Substitutions in a minibinder against a LuxR autoinducer-binding domain protein

The target is the regulatory protein LuxR, an autoinducer-binding domain protein from Hyphomicrobiales.

Target sequence: MEIWFQKLIDVTAVARTREMFNGALTELARELGFEYYAYLNLQPVGTFAVSNYSPEWQDRYFSKSFSEIDPVVLIAKSTMRAFTWSSENTRKVKSRRVRQFYLDAAGFGIRSGITIPVATAFRRIAMLTIASHKPCLSLNLDLDPVAAATAVAQLHVRIEQAQIEPTAKPSIRMTAKQALMLKWSSEGKSMSDIATIENMTYANVNFHMNNARRKLGASTQAQATALATKLRLI

Starting binder sequence: MLREIRRLIRIVRRELRRTRNNPRIRSSFRIALRLLRSLRRSVRPAIRNGEDSAFMREDLEETLEAIRAYLRKTLQEARQAQ

In silico complex, binder last:
Amino acid sequence: MEIWFQKLIDVTAVARTREMFNGALTELARELGFEYYAYLNLQPVGTFAVSNYSPEWQDRYFSKSFSEIDPVVLIAKSTMRAFTWSSENTRKVKSRRVRQFYLDAAGFGIRSGITIPVATAFRRIAMLTIASHKPCLSLNLDLDPVAAATAVAQLHVRIEQAQIEPTAKPSIRMTAKQALMLKWSSEGKSMSDIATIENMTYANVNFHMNNARRKLGASTQAQATALATKLRLI
Amino acid sequence: MLREIRRLIRIVRRELRRTRNNPRIRSSFRIALRLLRSLRRSVRPAIRNGEDSAFMREDLEETLEAIRAYLRKTLQEARQAQ
Repeated sequence: MEIWFQKLIDVTAVARTREMFNGALTELARELGFEYYAYLNLQPVGTFAVSNYSPEWQDRYFSKSFSEIDPVVLIAKSTMRAFTWSSENTRKVKSRRVRQFYLDAAGFGIRSGITIPVATAFRRIAMLTIASHKPCLSLNLDLDPVAAATAVAQLHVRIEQAQIEPTAKPSIRMTAKQALMLKWSSEGKSMSDIATIENMTYANVNFHMNNARRKLGASTQAQATALATKLRLI
Repeated sequence: MLREIRRLIRIVRRELRRTRNNPRIRSSFRIALRLLRSLRRSVRPAIRNGEDSAFMREDLEETLEAIRAYLRKTLQEARQAQ
């Protein structure tokens, strides 16, 4: 479906708001005979989503941390290739949690789909899923997996550039001290500087900065600061 | 990065002229051209409007590498068809 990928690239080039992305991606899913789309951005702090899934399903997905056991997410991470899936093919997994996940998803009309994972900054992962209420895919999609991945990479870049507010996101709580550490770091202050400014010991500044860094899943103070800024936690 | 994107666009345009008699390969080059133009659109402004983070730069570089891989495959196919 080379034409479908051209449309995906074109839509992502002009969309600037969540409503524009949602309308366009919903229509692209419908053109293939699907009802749903979901863009997932997998970060160490949790999963951010832009989707037309029901709010109730998104709430359940996130409150139960289903991204940790979702077979579609796990296959995407392990293969990093576009793939199709169906509840008929994956229901035979022995895990009780995974079977309950499929039952819950099916109850919300999510039974089959196509998932296209891509590598993003700092070895993170994003993916686009197009999903249907049908238990089996009836379409023979002639997908070039490299073109598909590249088109979804463009979607990711556009969502990030447009600063699209996710339809679902993790709950991230920073203490006042953690936020303060990262705020000073965003202004270029070293931990020694922060200790002087805030009348704290270096050890105390380091303690709060390290806790903030771990909470964000960041390897360095600079990375933690960049991520906190991007996520508007400071 | 813009210089490299422009270089790749010129290559694709040349290949489109050279493959007029092969509709499948031309379609692959048209996809590559759309991808490159869309990437250029992401890079050019700038980044600008207040936004050239390390995360965004890495995302743009990952996308360029994906386009290069797609184009390399397409170029190999075009040469084998000749």

All structures and binding effects here are model predictions, so experiments might show something different.

1. Here's what I31V/R34Q/M56Y does to this binder: it sharply lowers predicted affinity. In the starting design, Ile31 rests against the target's Glu2, Arg34 forms a salt bridge with its Asp10, and Met56 lies against its Glu160 and Gln161. The variant cannot be placed reliably. Losing the salt bridge may matter, but no single substitution can be blamed.

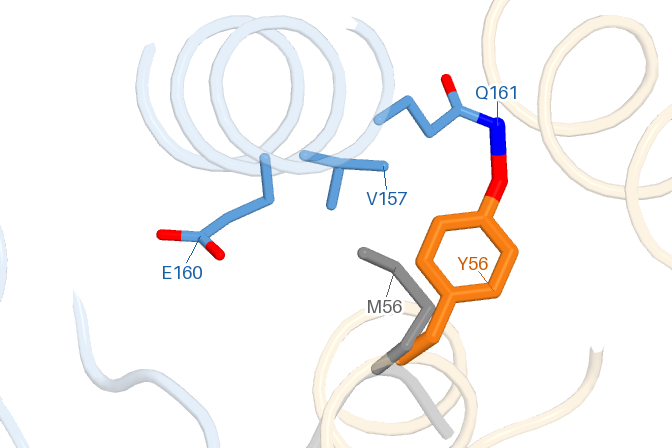
M56Y near the target's Val157, Glu160 and Gln161, with the old side chain gray, the new one orange and target residues blue. These views use one predicted model apiece and draw its polar contacts as dashes; only those that persist from model to model count as bonds in the text.

2. D59S is a predicted loss for binding. The binder's Asp59 hydrogen-bonds to the target's His156 and Ala121 backbone, and with serine the model finds no dependable binding mode. Serine is shorter and uncharged, so it probably cannot span both partners.

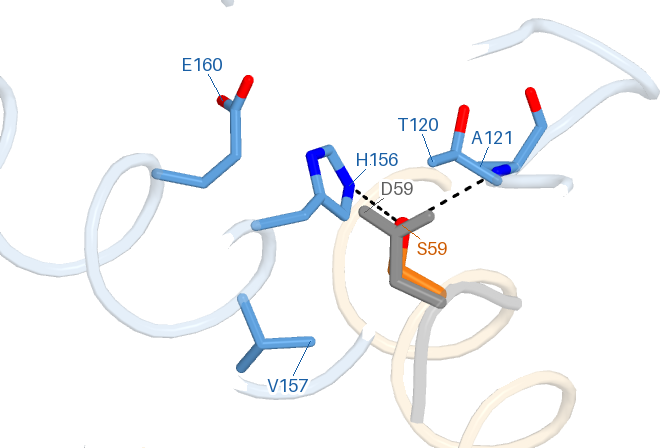
D59S with the target's Ala121, His156 and neighboring residues.

3. For the A54G variant, predicted affinity relative to the baseline stays level. Alanine and glycine alike only graze the target's Phe122, so the methyl group seems to contribute little. The binder's Phe55 picks up a contact with the target's Gln223, but the starting design remains the baseline.

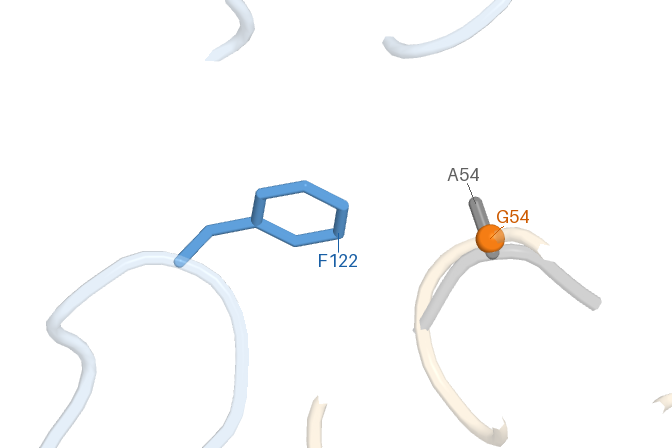
A54G beside the target's Phe122.

4. The binding call on I31L/E51Q/A69K is a large predicted improvement. Leu31 settles against the target's Phe5 and Gln6, where isoleucine met Glu2. Gln51, in a binder loop previously without steady contact, hydrogen-bonds to the target's Gln161 backbone. Lys69 lies along the target's Val146, which alanine hardly reached. The binder's Ser28 and Tyr70 also gain hydrogen bonds to the target's Glu2. Better nonpolar coverage plausibly helps, though the credit cannot be divided. All three substitutions enter the baseline.

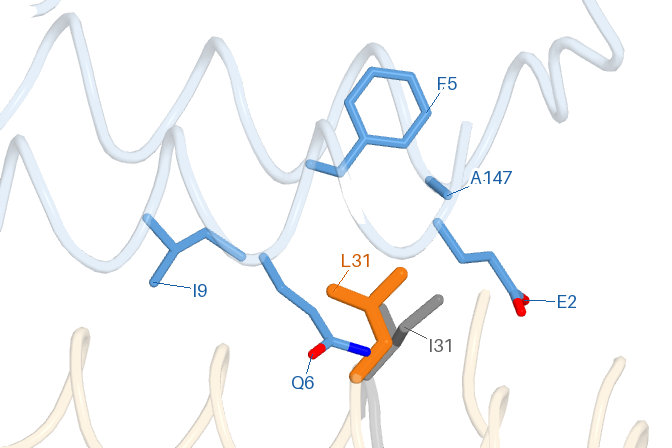
I31L among the target's Glu2, Phe5, Gln6, Ile9 and Ala147.

5. Here's what L31E/S38V/D59E does: it cuts predicted affinity steeply, leaving no trustworthy model of the complex. Glu31 brings charge to the spot where leucine covered the target's Phe5. Val38 lacks the hydroxyl that bonded to the target's Gln154, and Glu59 may be too long for aspartate's bonds to the target's Ala121 and His156. Any of these could contribute.

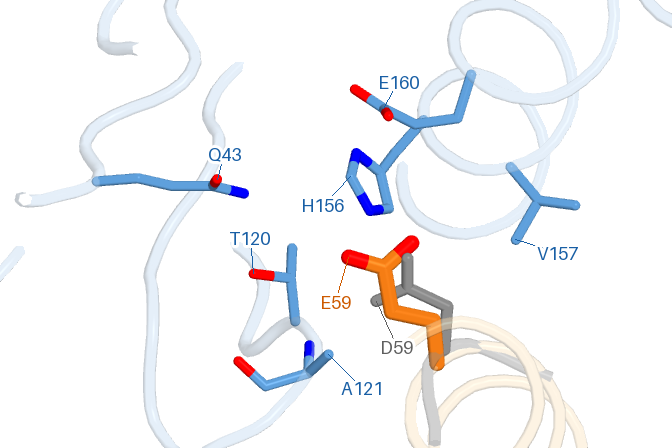
D59E laid onto the earlier pose, near the target's Ala121, His156 and Glu160.

6. L35N is a loss for modelled binding. The binder's Leu35 sits against the target's Ile9 and Thr150. With asparagine, the binder adopts another pose, in which Asn35 meets the target's Phe207 and hydrogen-bonds to its Asn210 and Asn211. The original site probably needs a nonpolar side chain here.

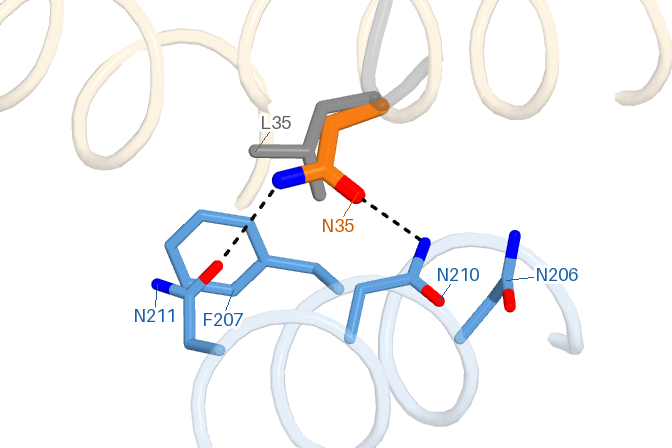
L35N with the old binder laid onto the new pose, near the target's Phe207, Asn210 and Asn211.

7. For the S28F/L31H/L35I variant, predicted affinity falls far below the baseline, and the binder's placement becomes uncertain. Phe28 cannot keep serine's hydrogen bond to the target's Glu2, and His31 is more polar than the leucine beside the target's Phe5. Ile35 stays nonpolar but branches nearer the backbone, which may alter its fit against the target's Ile9. These effects cannot be separated.

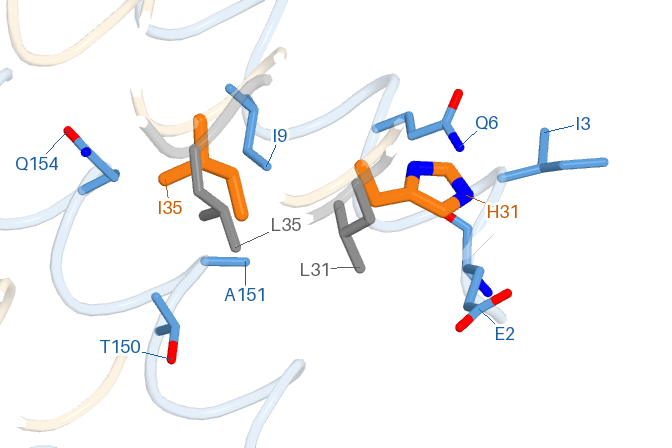
L31H/L35I laid onto the earlier pose, near the target's Gln6, Ile9, Thr150 and Gln154.

8. With F55E/A66L/K73Q, the prediction is improved binding. Glu55 keeps phenylalanine's contacts with the target's Ala121 and Phe122 and adds a salt bridge to its Arg124, despite the like-charged Glu160 nearby. Leu66 extends alanine's contact with the target's Thr150 to Ala149. Gln73 trades lysine's salt bridge with the target's Asp144 for a hydrogen bond. The new charge pair and fuller packing may outweigh that trade, and all three substitutions join the baseline.

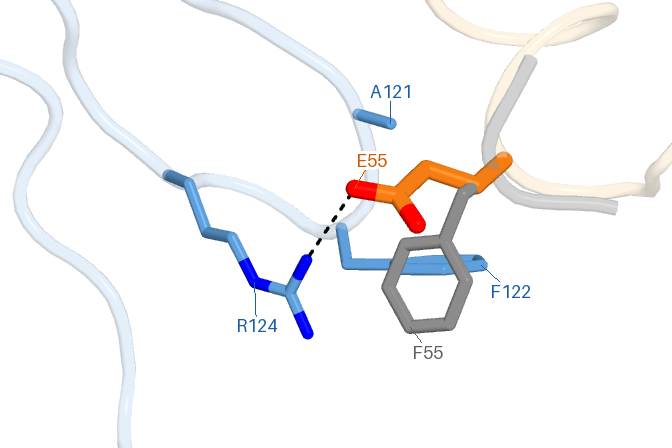
F55E with the target's Ala121, Phe122 and Arg124.

9. Here's what L35N/E58L/Y70E does: it greatly lowers predicted affinity. The pose shifts, with the binder's Asn35 and Glu70 both meeting the target's Phe207. Tyr70's contacts with the target's Glu2, Val146 and Ala147 are gone, and Leu58 finds no steady partner, whereas glutamate bonded to the target's Phe122 backbone. L35N alone moved the binder in step 6, so it is probably part of the cause.

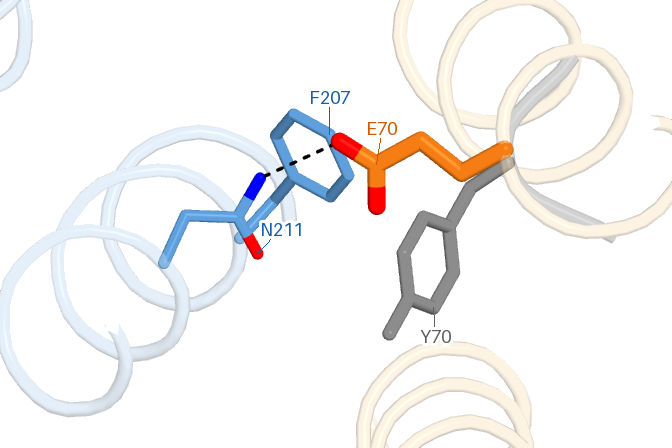
Y70E with the old binder laid onto the new pose, beside the target's Phe207 and Asn211.

10. R34H/S38H/Y70A is a large predicted loss for binding. His34 holds the target's Asp10 through a hydrogen bond in place of arginine's salt bridge. His38 turns to the target's Ile9 and Asp10, giving up serine's bond to Gln154. Ala70 only brushes the target's Val146 and loses tyrosine's bond to Glu2. The new contacts apparently cannot repay the lost charge pair and aromatic packing, though each substitution's share is unknown.

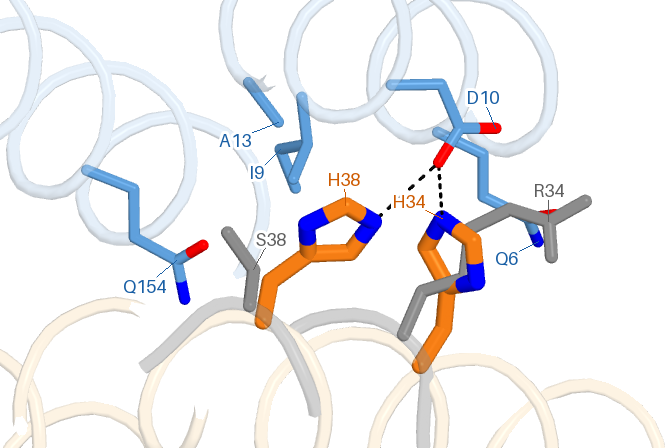
S38H/R34H near the target's Gln6, Ile9, Asp10 and Gln154.

11. For the K69R variant, expected affinity stays about level, and the baseline keeps lysine. Both side chains lie against the target's Val146, suggesting that a long aliphatic stem serves here with either charged tip.

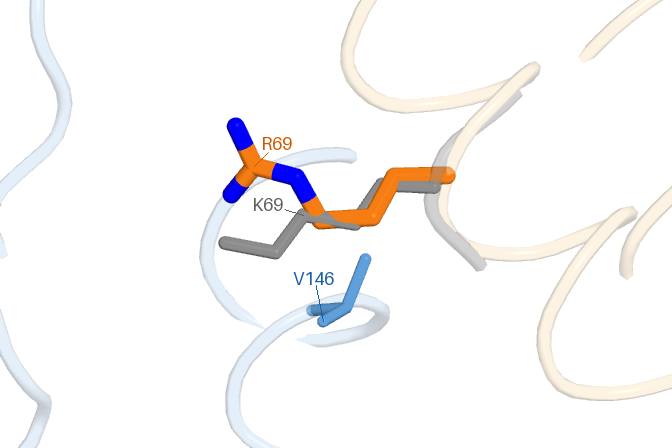
K69R beside the target's Val146.

12. The call on L35F is stronger predicted binding. Phe35 retains leucine's contacts with the target's Ile9 and Thr150, reaches its Ala147 and Ala151, and restores a backbone hydrogen bond to its Gln154 that was lost in step 8. The small alanines probably leave room for a ring to fill. The binder's Ser38 and Ser42 give up some contact with Gln154, while its Thr63 gains some. L35F goes into the baseline.

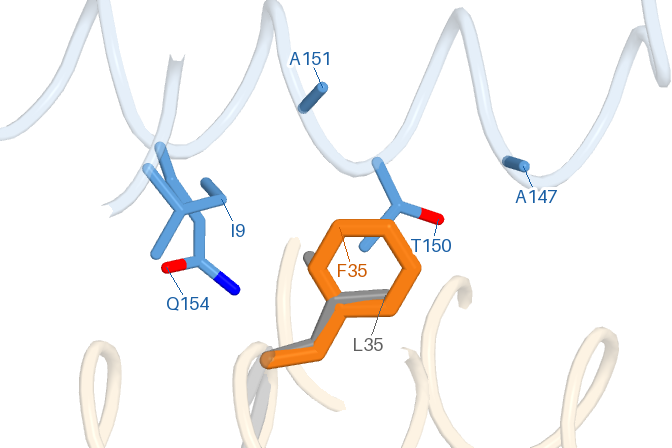
L35F among the target's Ile9, Ala147, Thr150, Ala151 and Gln154.

13. Here's what E58D does: it leaves predicted affinity essentially unchanged. Like glutamate, the binder's Asp58 touches the target's Ala121 and hydrogen-bonds to its Phe122 backbone. Either acid seems able to reach, and glutamate stays.

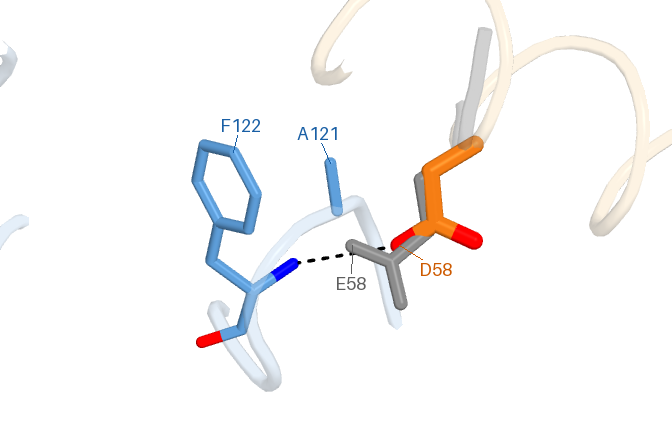
E58D with the target's Ala121 and Phe122.

14. A32I/L36A/S38A is binding-neutral in the model and is not carried forward. Binder positions 32 and 36 have no lasting target contact before or after. Ala38 lacks serine's hydroxyl but meets the target's Gln154 through packing and a backbone hydrogen bond. Other contacts with Gln154 reshuffle, and the binder's Ser28 loses its bond to the target's Glu2. The Ser38 hydroxyl appears dispensable in this combination.

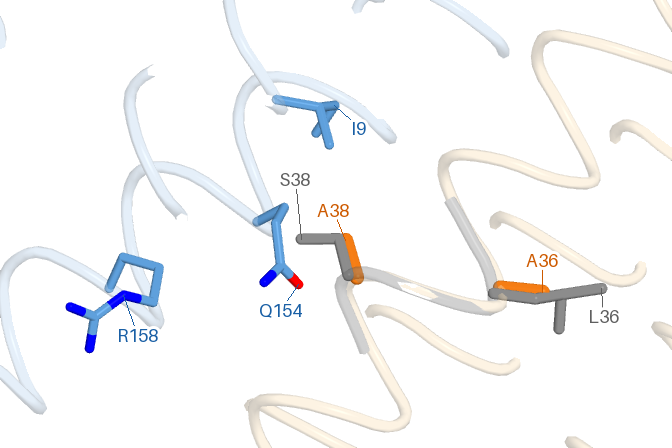
S38A/L36A with the target's Ile9, Gln154 and Arg158.

15. For the E62Q variant, computed affinity stays level with the baseline, which is retained. Glutamate skims the target's Ala119, whereas glutamine rests against its Thr120 and hydrogen-bonds to that residue's backbone. The contacts do not explain why this brings no gain.

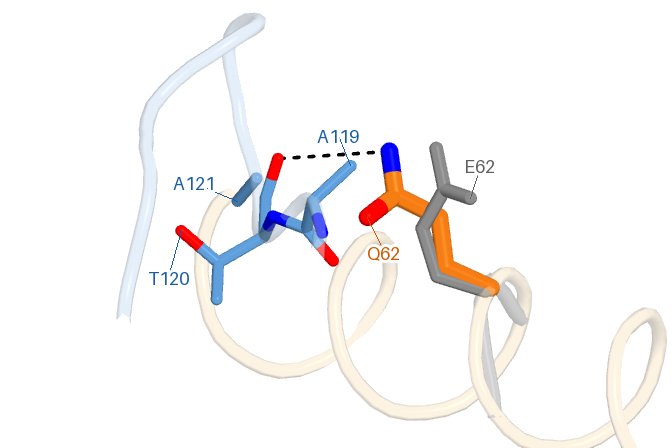
E62Q near the target's Ala119, Thr120 and Ala121.

16. With N22H/P45E/A54P, binding is predicted to be about the same, so the baseline stands. Binder position 22 makes no steady contact either way. Glu45 forms a salt bridge with the target's Arg158 where proline had no partner, and Pro54 leans on the target's Phe122, which alanine only grazed. The binder's Ser42 and Gln51 add hydrogen bonds to the target's Gln161. Such bonds may earn little if water competes for them.

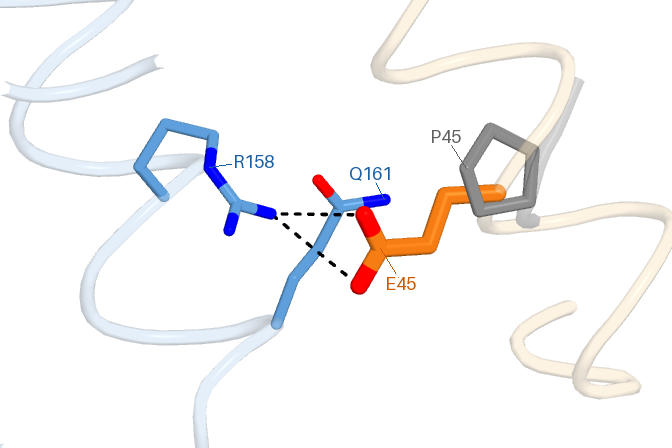
P45E near the target's Arg158 and Gln161.

The best design is the baseline from step 12, carrying I31L/L35F/E51Q/F55E/A66L/A69K/K73Q. It is predicted to bind far better than the starting design, and its interface is modelled with confidence.

Final binder sequence: MLREIRRLIRIVRRELRRTRNNPRIRSSFRLALRFLRSLRRSVRPAIRNGQDSAEMREDLEETLELIRKYLRQTLQEARQAQ

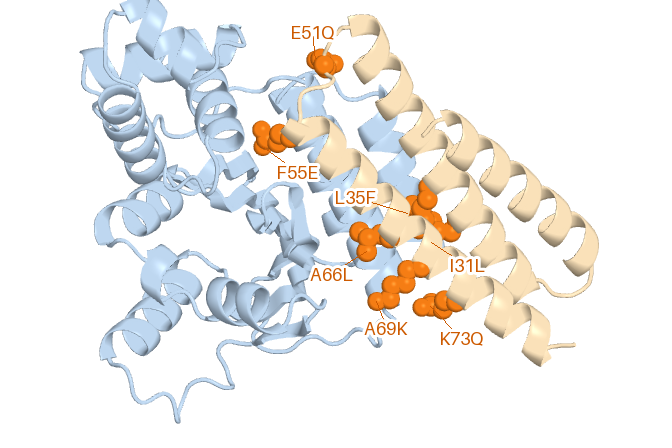
The final complex, with the target pale blue, the binder pale orange and side chains that differ from the start as orange spheres.

Against this target, the predictions favor a nonpolar center supplied by the binder's second and third helices. The clearest single gain is an aromatic ring at binder position 35, covering the target's Ile9, Ala147, Thr150 and Ala151. Around it, the binder's Leu31 meets the target's Phe5, Leu66 meets Ala149 and Thr150, and Tyr70 and a long side chain at 69 meet Val146. Support for these last four comes mainly from grouped substitutions.

Among polar contacts, the best supported is the binder's Asp59, bridging the target's His156 and Ala121 backbone. The favored design also pairs binder Arg34 with target Asp10 and binder Glu55 with target Arg124, and accepts either acid at binder position 58.

The predictions argue against asparagine at binder position 35 and serine at 59. More tentatively, they disfavor polar residues at 31 and replacing Arg34 or Tyr70. Extra polar contacts from positions 45 and 62 bring no predicted benefit in the variants tried.